# Substitutions in a nanobody against a bacterial DUF503 domain-containing protein

Target, a DUF503 domain-containing protein: MRIAAITFRLHAPWVHSLKEKRMIVKSIIGKLQSRFHVSAAEIDEQDTHQIIVVGVAAIVPHNAQADSLMDKISRFVEENCEAEIIDEEREVR

Starting nanobody binder, numbered sequentially: DVQLVESGGGLVQPGGSLRLSCAASESIAGDYALAWYRQGPGEQRELVAVIYRRGGTYYADSVKGRFTISRDNAKNMVYLLMSNLRPEDTAVYYCNRNERAPWGQGTQVTVSS

In silico complex, binder last:
Amino acid sequence: MRIAAITFRLHAPWVHSLKEKRMIVKSIIGKLQSRFHVSAAEIDEQDTHQIIVVGVAAIVPHNAQADSLMDKISRFVEENCEAEIIDEEREVR
Amino acid sequence: DVQLVESGGGLVQPGGSLRLSCAASESIAGDYALAWYRQGPGEQRELVAVIYRRGGTYYADSVKGRFTISRDNAKNMVYLLMSNLRPEDTAVYYCNRNERAPWGQGTQVTVSS
């Protein structure tokens, strides 16, 4: 059993309030949970309006499945989030 | 690991134009975002412009409408076209990937009458 984990760092330069940020965060977390069987949450930078840090994790049987799933998640976020990805970190445990 | 080398700075008159270049030692096609920053005398480094992998851009309010960021993935280059330059644009300009150390040496832009 392996745990696939991705941390996304996203940039939303138009965001000037926590309300605006929360809408974007809730939207991408909801989309991830609907499309994939994953845990997702905002994990850092909660007080920085224009920076969003979202963690995503899933249980997978093997490293090859972890890599495949993480590729699909990354592409999905890039295509379905209003905020732009500026960095990601991957981990398999 | 990736070295980003800035060039194209110089002395220019107010209202003038200048194109900065940023050469990467490795492919930039996979980078989600590339950016230009600047640091004036006695000031903190500030974000000037960002270009995202999807082709979108962001500009600081102080340069919006005057500066244009672009990238050429085939040449591993990022550019900053600066137009209608003002004395307050005087700074060392840096190219970087999400504020990652180490920073390059930068390229000096001086706007003076």

All structures and binding outcomes here are computed predictions, not experimental measurements.

## V50H

Binder V50, in CDR2, makes no steady contact with the target. If you tried V50H, what outcome for binding would you anticipate?

Prediction: A large decline, so the starting design remains the incumbent, the best so far. The variant cannot be placed reliably on the target. Lost contacts do not explain this, though a larger, polar ring may disturb neighbouring binder residues.

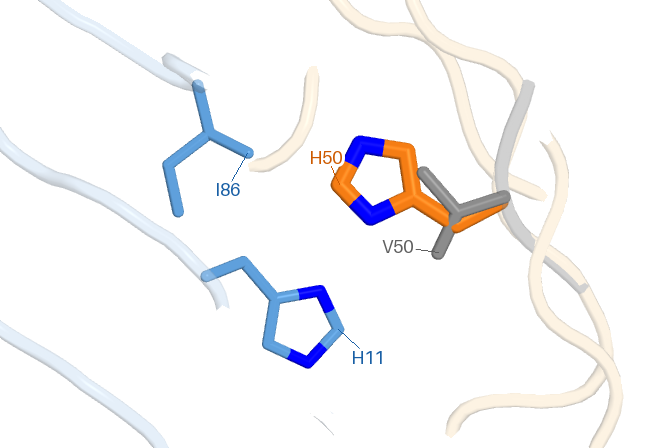
V50H laid onto the incumbent's pose, with the old side chain gray, the new one orange and target H11 and I86 blue. Only one of the repeated predictions is pictured each time, with dashes for its possible hydrogen bonds; the discussion ignores those that don't recur across predictions.

## Y58R

Binder Y58, in CDR2, rests against target H11 and P13. Would Y58R make the binder better?

Prediction: Probably not; it looks far worse. No dependable binding mode emerges. A flat ring may suit the target's proline better than a long, flexible cation does.

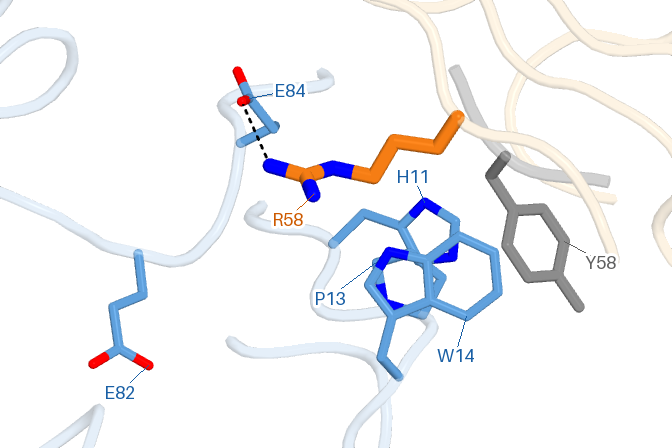
Y58R with target H11, P13, W14, E82 and E84.

## N98W

Binder N98, in CDR3, only grazes target R9, I86 and D87. Imagine a variant that differs from the incumbent only by N98W. How would its affinity compare?

Prediction: Higher modelled affinity, and this variant becomes the incumbent. W98 lies against target H11 and I86. The broad indole probably covers surface that asparagine hardly reaches.

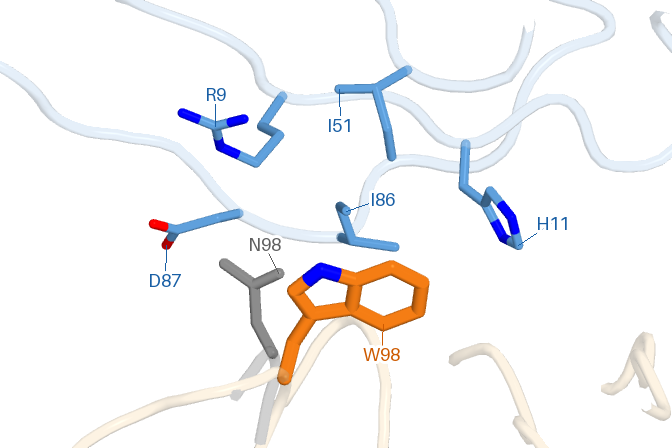
N98W with target R9, H11, I51, I86 and D87.

## Y32K and Y52S

Binder Y32, in CDR1, lies along target I85 through E88 and hydrogen-bonds to E88. Binder Y52, in CDR2, hydrogen-bonds to target H11 and leans on E84 and I86. Does the Y32K and Y52S variant lose affinity?

Prediction: Yes, a large loss is expected. The modelled complex becomes uncertain. Removing both rings probably sacrifices packing and hydrogen bonds, but neither substitution can be blamed alone.

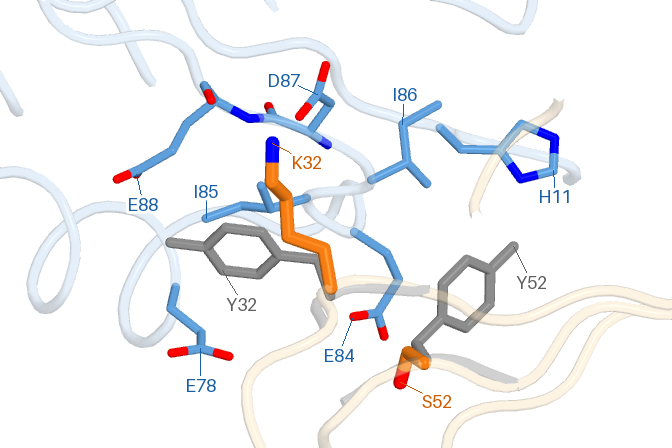
Y32K and Y52S laid onto the incumbent's pose, with target H11, E78 and E84 through E88.

## Y52F

Phenylalanine keeps the ring that binder Y52 sets against target E84 and I86, but lacks its hydroxyl. What would you anticipate from Y52F?

Prediction: A large decline. The variant has no well-defined position on the target. Since only the hydroxyl is removed, its hydrogen bond to target H11 is probably important.

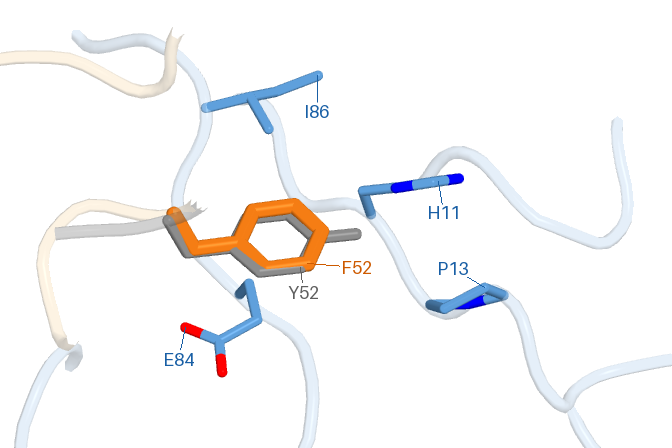
Y52F laid onto the incumbent's pose, with target H11, P13, E84 and I86.

## W98Q and R100V

In the binder's CDR3, W98 covers target H11 and I86, while R100 forms a salt bridge with target D87. Would W98Q with R100V make the binder better?

Prediction: Probably not; it looks much worse. No convincing complex forms. Losing the indole plausibly hurts, given the N98W result, but its effect cannot be separated here from losing the charge.

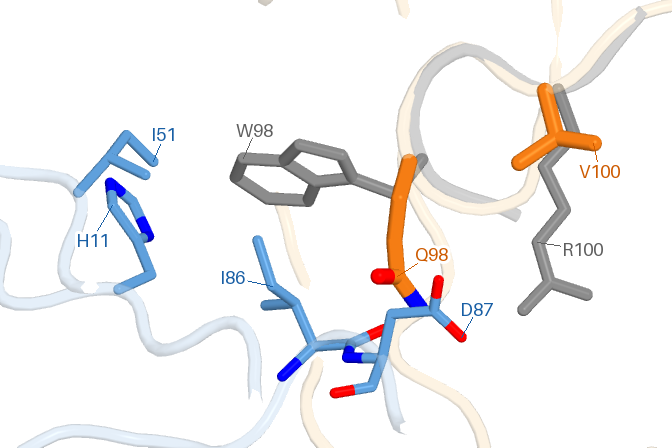
W98Q and R100V laid onto the incumbent's pose, with target H11, I51, I86 and D87.

## Y52N

Binder Y52 both hydrogen-bonds to target H11 and packs against E84 and I86. How would affinity compare with Y52N as the only change?

Prediction: Far lower computed affinity. The binder's placement is unresolved. Asparagine can form hydrogen bonds, but is probably too short to reproduce tyrosine's reach and packing.

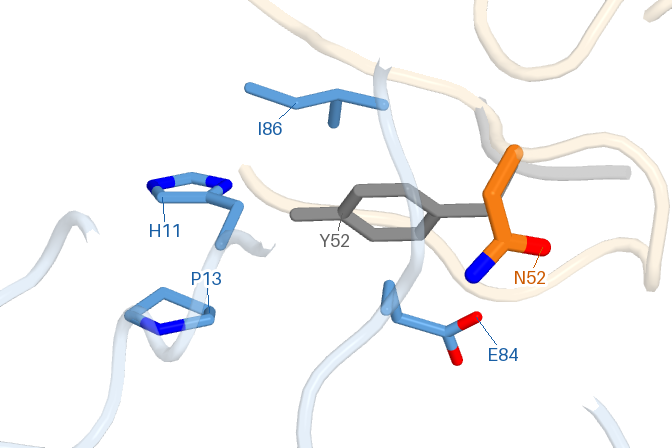
Y52N laid onto the incumbent's pose, with target H11, P13, E84 and I86.

## R54K

Binder R54, in CDR2, hydrogen-bonds to the backbone of target E78 and C81, rests on E78 and forms a salt bridge with E84. Does the R54K variant lose affinity?

Prediction: No, modelled affinity is roughly preserved, and the incumbent keeps R54. Lysine retains the backbone bond and packing at target E78, but not the links to C81 and E84. A long, positive side chain may be enough for this acidic patch.

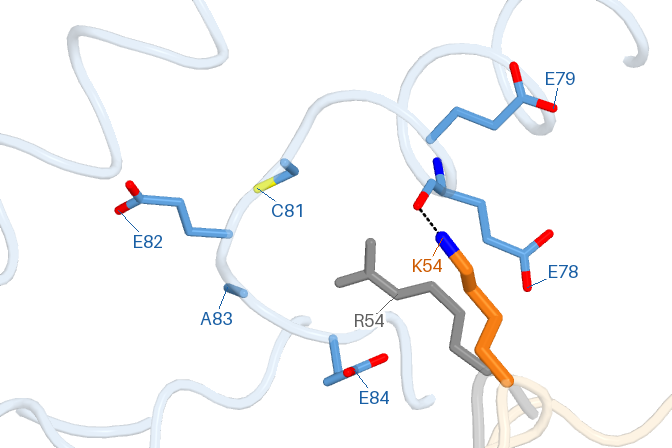
R54K with target E78, E79 and C81 through E84.

## R54N

Binder R54 spans target E78, C81 and E84. If you tried the shorter, neutral R54N, what outcome would you anticipate?

Prediction: A decline. N54 hydrogen-bonds to target E84 but no longer reaches E78 or C81. Alongside the lysine result, this suggests that length, positive charge or both matter.

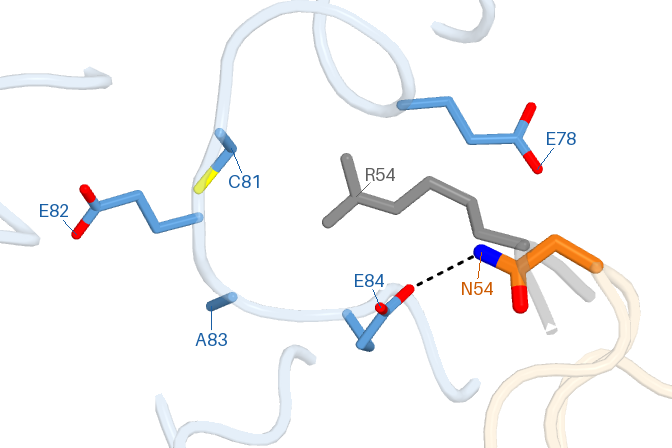
R54N with target E78 and C81 through E84.

## G56N and Y58H

In the binder's CDR2, G56 has no steady target contact, and Y58 touches target H11 and P13. Would G56N with Y58H make the binder better?

Prediction: Probably, yes, and both join W98 in the incumbent. N56 hydrogen-bonds to and rests on target E84, while H58 keeps only the P13 contact. Binder R54 also shifts its packing from target E78 to E84. Fuller engagement of E84 may explain the gain, though neither substitution is tested alone.

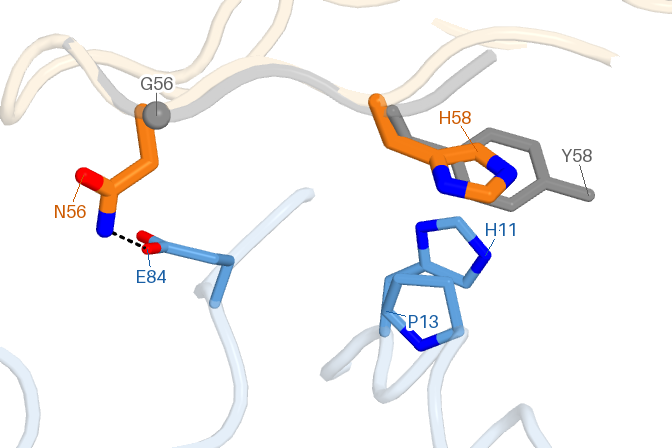
G56N and Y58H with target H11, P13 and E84.

## Y52W and R53H

Binder Y52 engages target H11, E84 and I86, and its CDR2 neighbour R53 forms a salt bridge with target E78. Imagine the incumbent with Y52W and R53H. How would its affinity compare?

Prediction: Much lower expected affinity. No trustworthy arrangement is found. Tryptophan may not fit tyrosine's site, and mostly neutral histidine is a poor salt-bridge partner; either or both could be responsible.

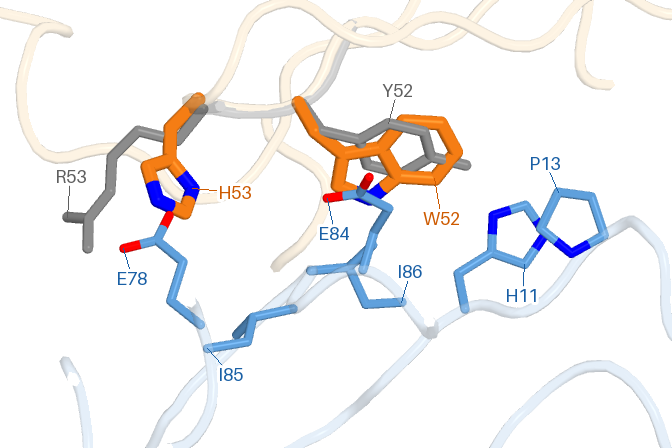
Y52W and R53H laid onto the incumbent's pose, with target H11, P13, E78 and E84 through I86.

## Y52I

Y52I puts a branched hydrocarbon where the binder's tyrosine meets target H11, E84 and I86. Does this variant lose affinity?

Prediction: Yes, computed affinity falls sharply. The binding geometry is uncertain. As with phenylalanine, hydrophobicity seems unable to replace a hydroxyl held out on a ring.

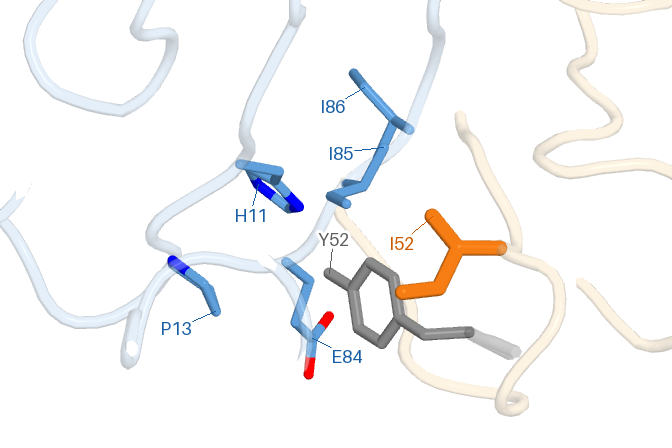
Y52I with target H11, P13 and E84 through I86.

## N56S and W98N

Binder N56 hydrogen-bonds to and packs against target E84, and binder W98 covers target H11 and I86. What would you anticipate from N56S together with W98N?

Prediction: A large decline. S56 keeps the hydrogen bond but loses the packing, and N98 touches target I86 but not H11. Reversing the favourable N98W probably contributes, while serine's share is unknown.

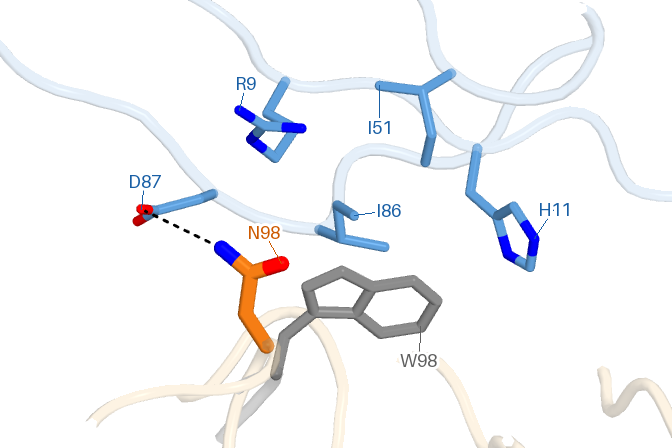
W98N with target R9, H11, I51, I86 and D87.

## D31I

Binder D31, in CDR1, has no lasting contact with the target. Would D31I make the binder better?

Prediction: Probably, yes, and I31 is carried into the incumbent. Isoleucine makes no steady contact either, so contacts do not explain the gain. Removing a negative charge from a binder facing an acidic surface is one possible reason.

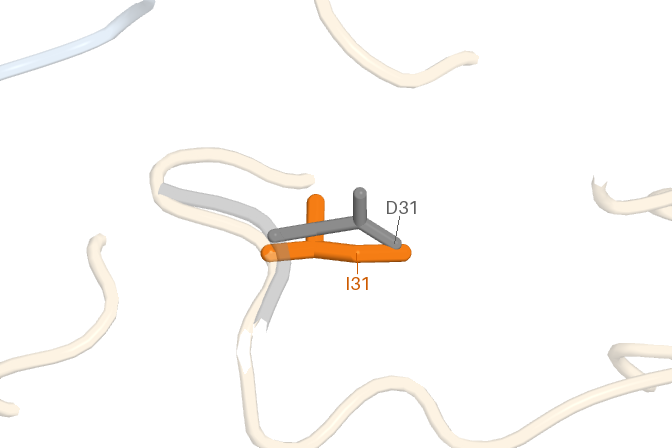
D31I, with no target residue close enough to be drawn.

## A33L

Binder A33, in CDR1, sits against target I86. Imagine a variant differing only by A33L. How would its affinity compare?

Prediction: Lower modelled affinity than the incumbent. Leucine still touches target I86 but gains no new partner. Its extra bulk may crowd a spot that a methyl group already fills.

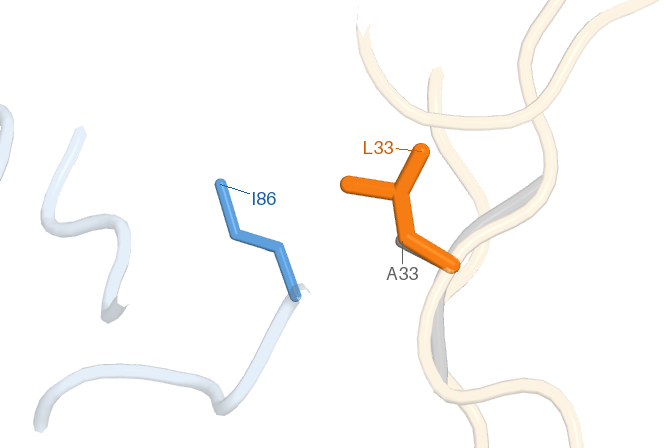
A33L with target I86.

## R53F

Binder R53 pairs its positive charge with target E78. Does the R53F variant lose affinity?

Prediction: Yes, the expected loss is large. Phenylalanine lies against target E78 but cannot form a salt bridge, suggesting that charge pairing matters more here than contact alone.

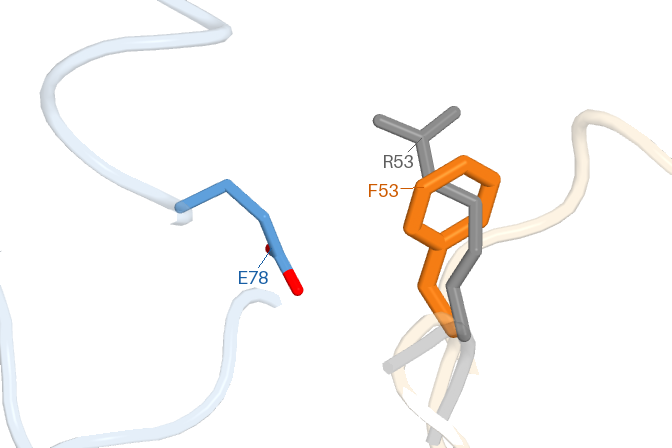
R53F with target E78.

## R100W

Binder R100 forms a salt bridge from CDR3 to target D87. If you tried R100W, what outcome would you anticipate?

Prediction: Essentially no change, so R100 stays. Tryptophan rests against target R9 and D87, and this packing may offset the lost salt bridge.

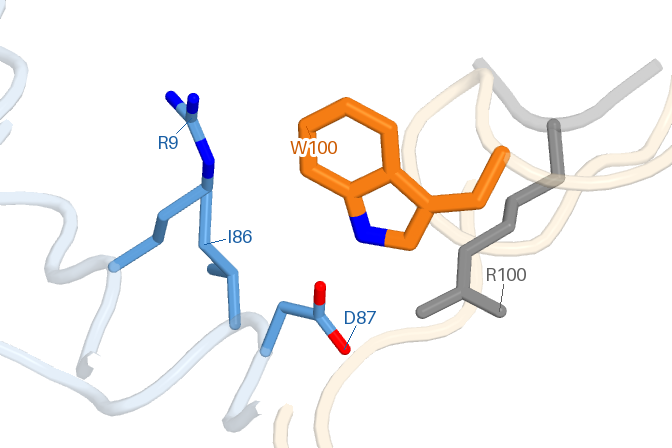
R100W with target R9, I86 and D87.

## N56R

Binder N56 nestles against target E84 and hydrogen-bonds to it. Would N56R make the binder better?

Prediction: Probably not; it looks worse. R56 keeps the packing, forms a salt bridge with target E84 and bonds to the E82 backbone. However, binder R54 loses its own bond to that backbone and moves its packing from target E84 to E78. The arginines may be competing for the same site.

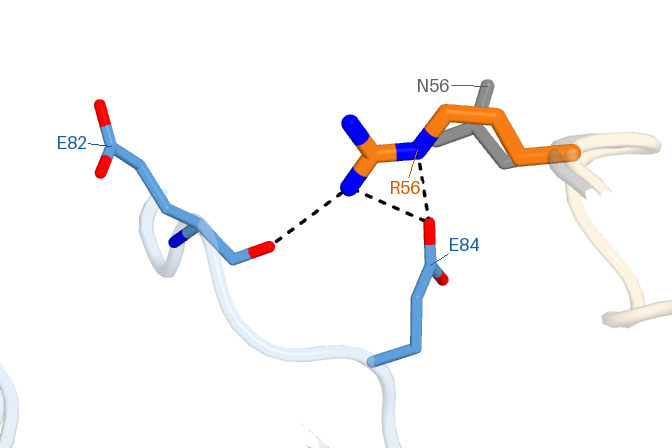
N56R with target E82 and E84.

## The resulting design

The best design carries D31I, G56N, Y58H and N98W. It is predicted to bind far better than the starting nanobody, with moderate confidence in its modelled interface.

Its sequence: DVQLVESGGGLVQPGGSLRLSCAASESIAGIYALAWYRQGPGEQRELVAVIYRRGNTHYADSVKGRFTISRDNAKNMVYLLMSNLRPEDTAVYYCNRWERAPWGQGTQVTVSS

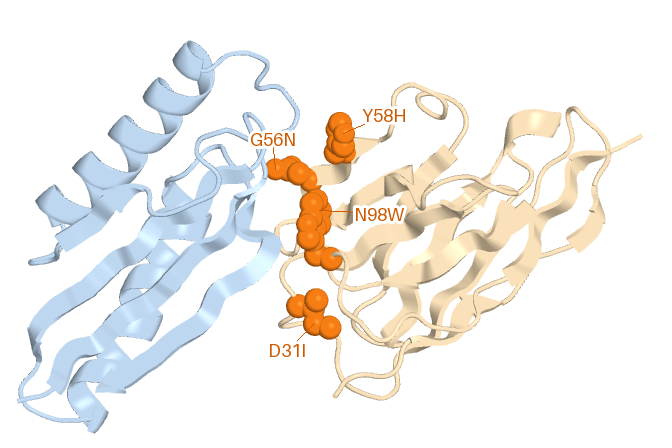
The whole final complex, with the target pale blue, the binder pale orange and side chains that differ from the start as orange spheres.

## What this target wants from a binder

The predictions favour aromatic packing around target H11 and I86, beside positive and polar groups facing target E78 and E84.

In the aromatic patch, binder position 52 favours tyrosine, apparently for its hydroxyl as well as its reach, and position 98 favours tryptophan. Binder Y32 covers target I85 through E88, though it is never changed alone. Binder position 33 does better with small alanine than with leucine, and position 58 seems to suit a ring against target P13.

Along the acidic patch, the predictions favour arginine at binder position 53, arginine or lysine at 54, and asparagine at 56, introduced together with H58. Binder position 100 accepts either arginine or tryptophan beside target D87, and isoleucine is preferred to aspartate at binder position 31 despite making no steady contact.

The predictions argue against replacing binder Y52, removing the charge at 53, shortening 54 to asparagine, or placing histidine at 50. They also disfavour arginine at 56 or 58: even on an acidic target, an added positive charge may disrupt more than it contributes.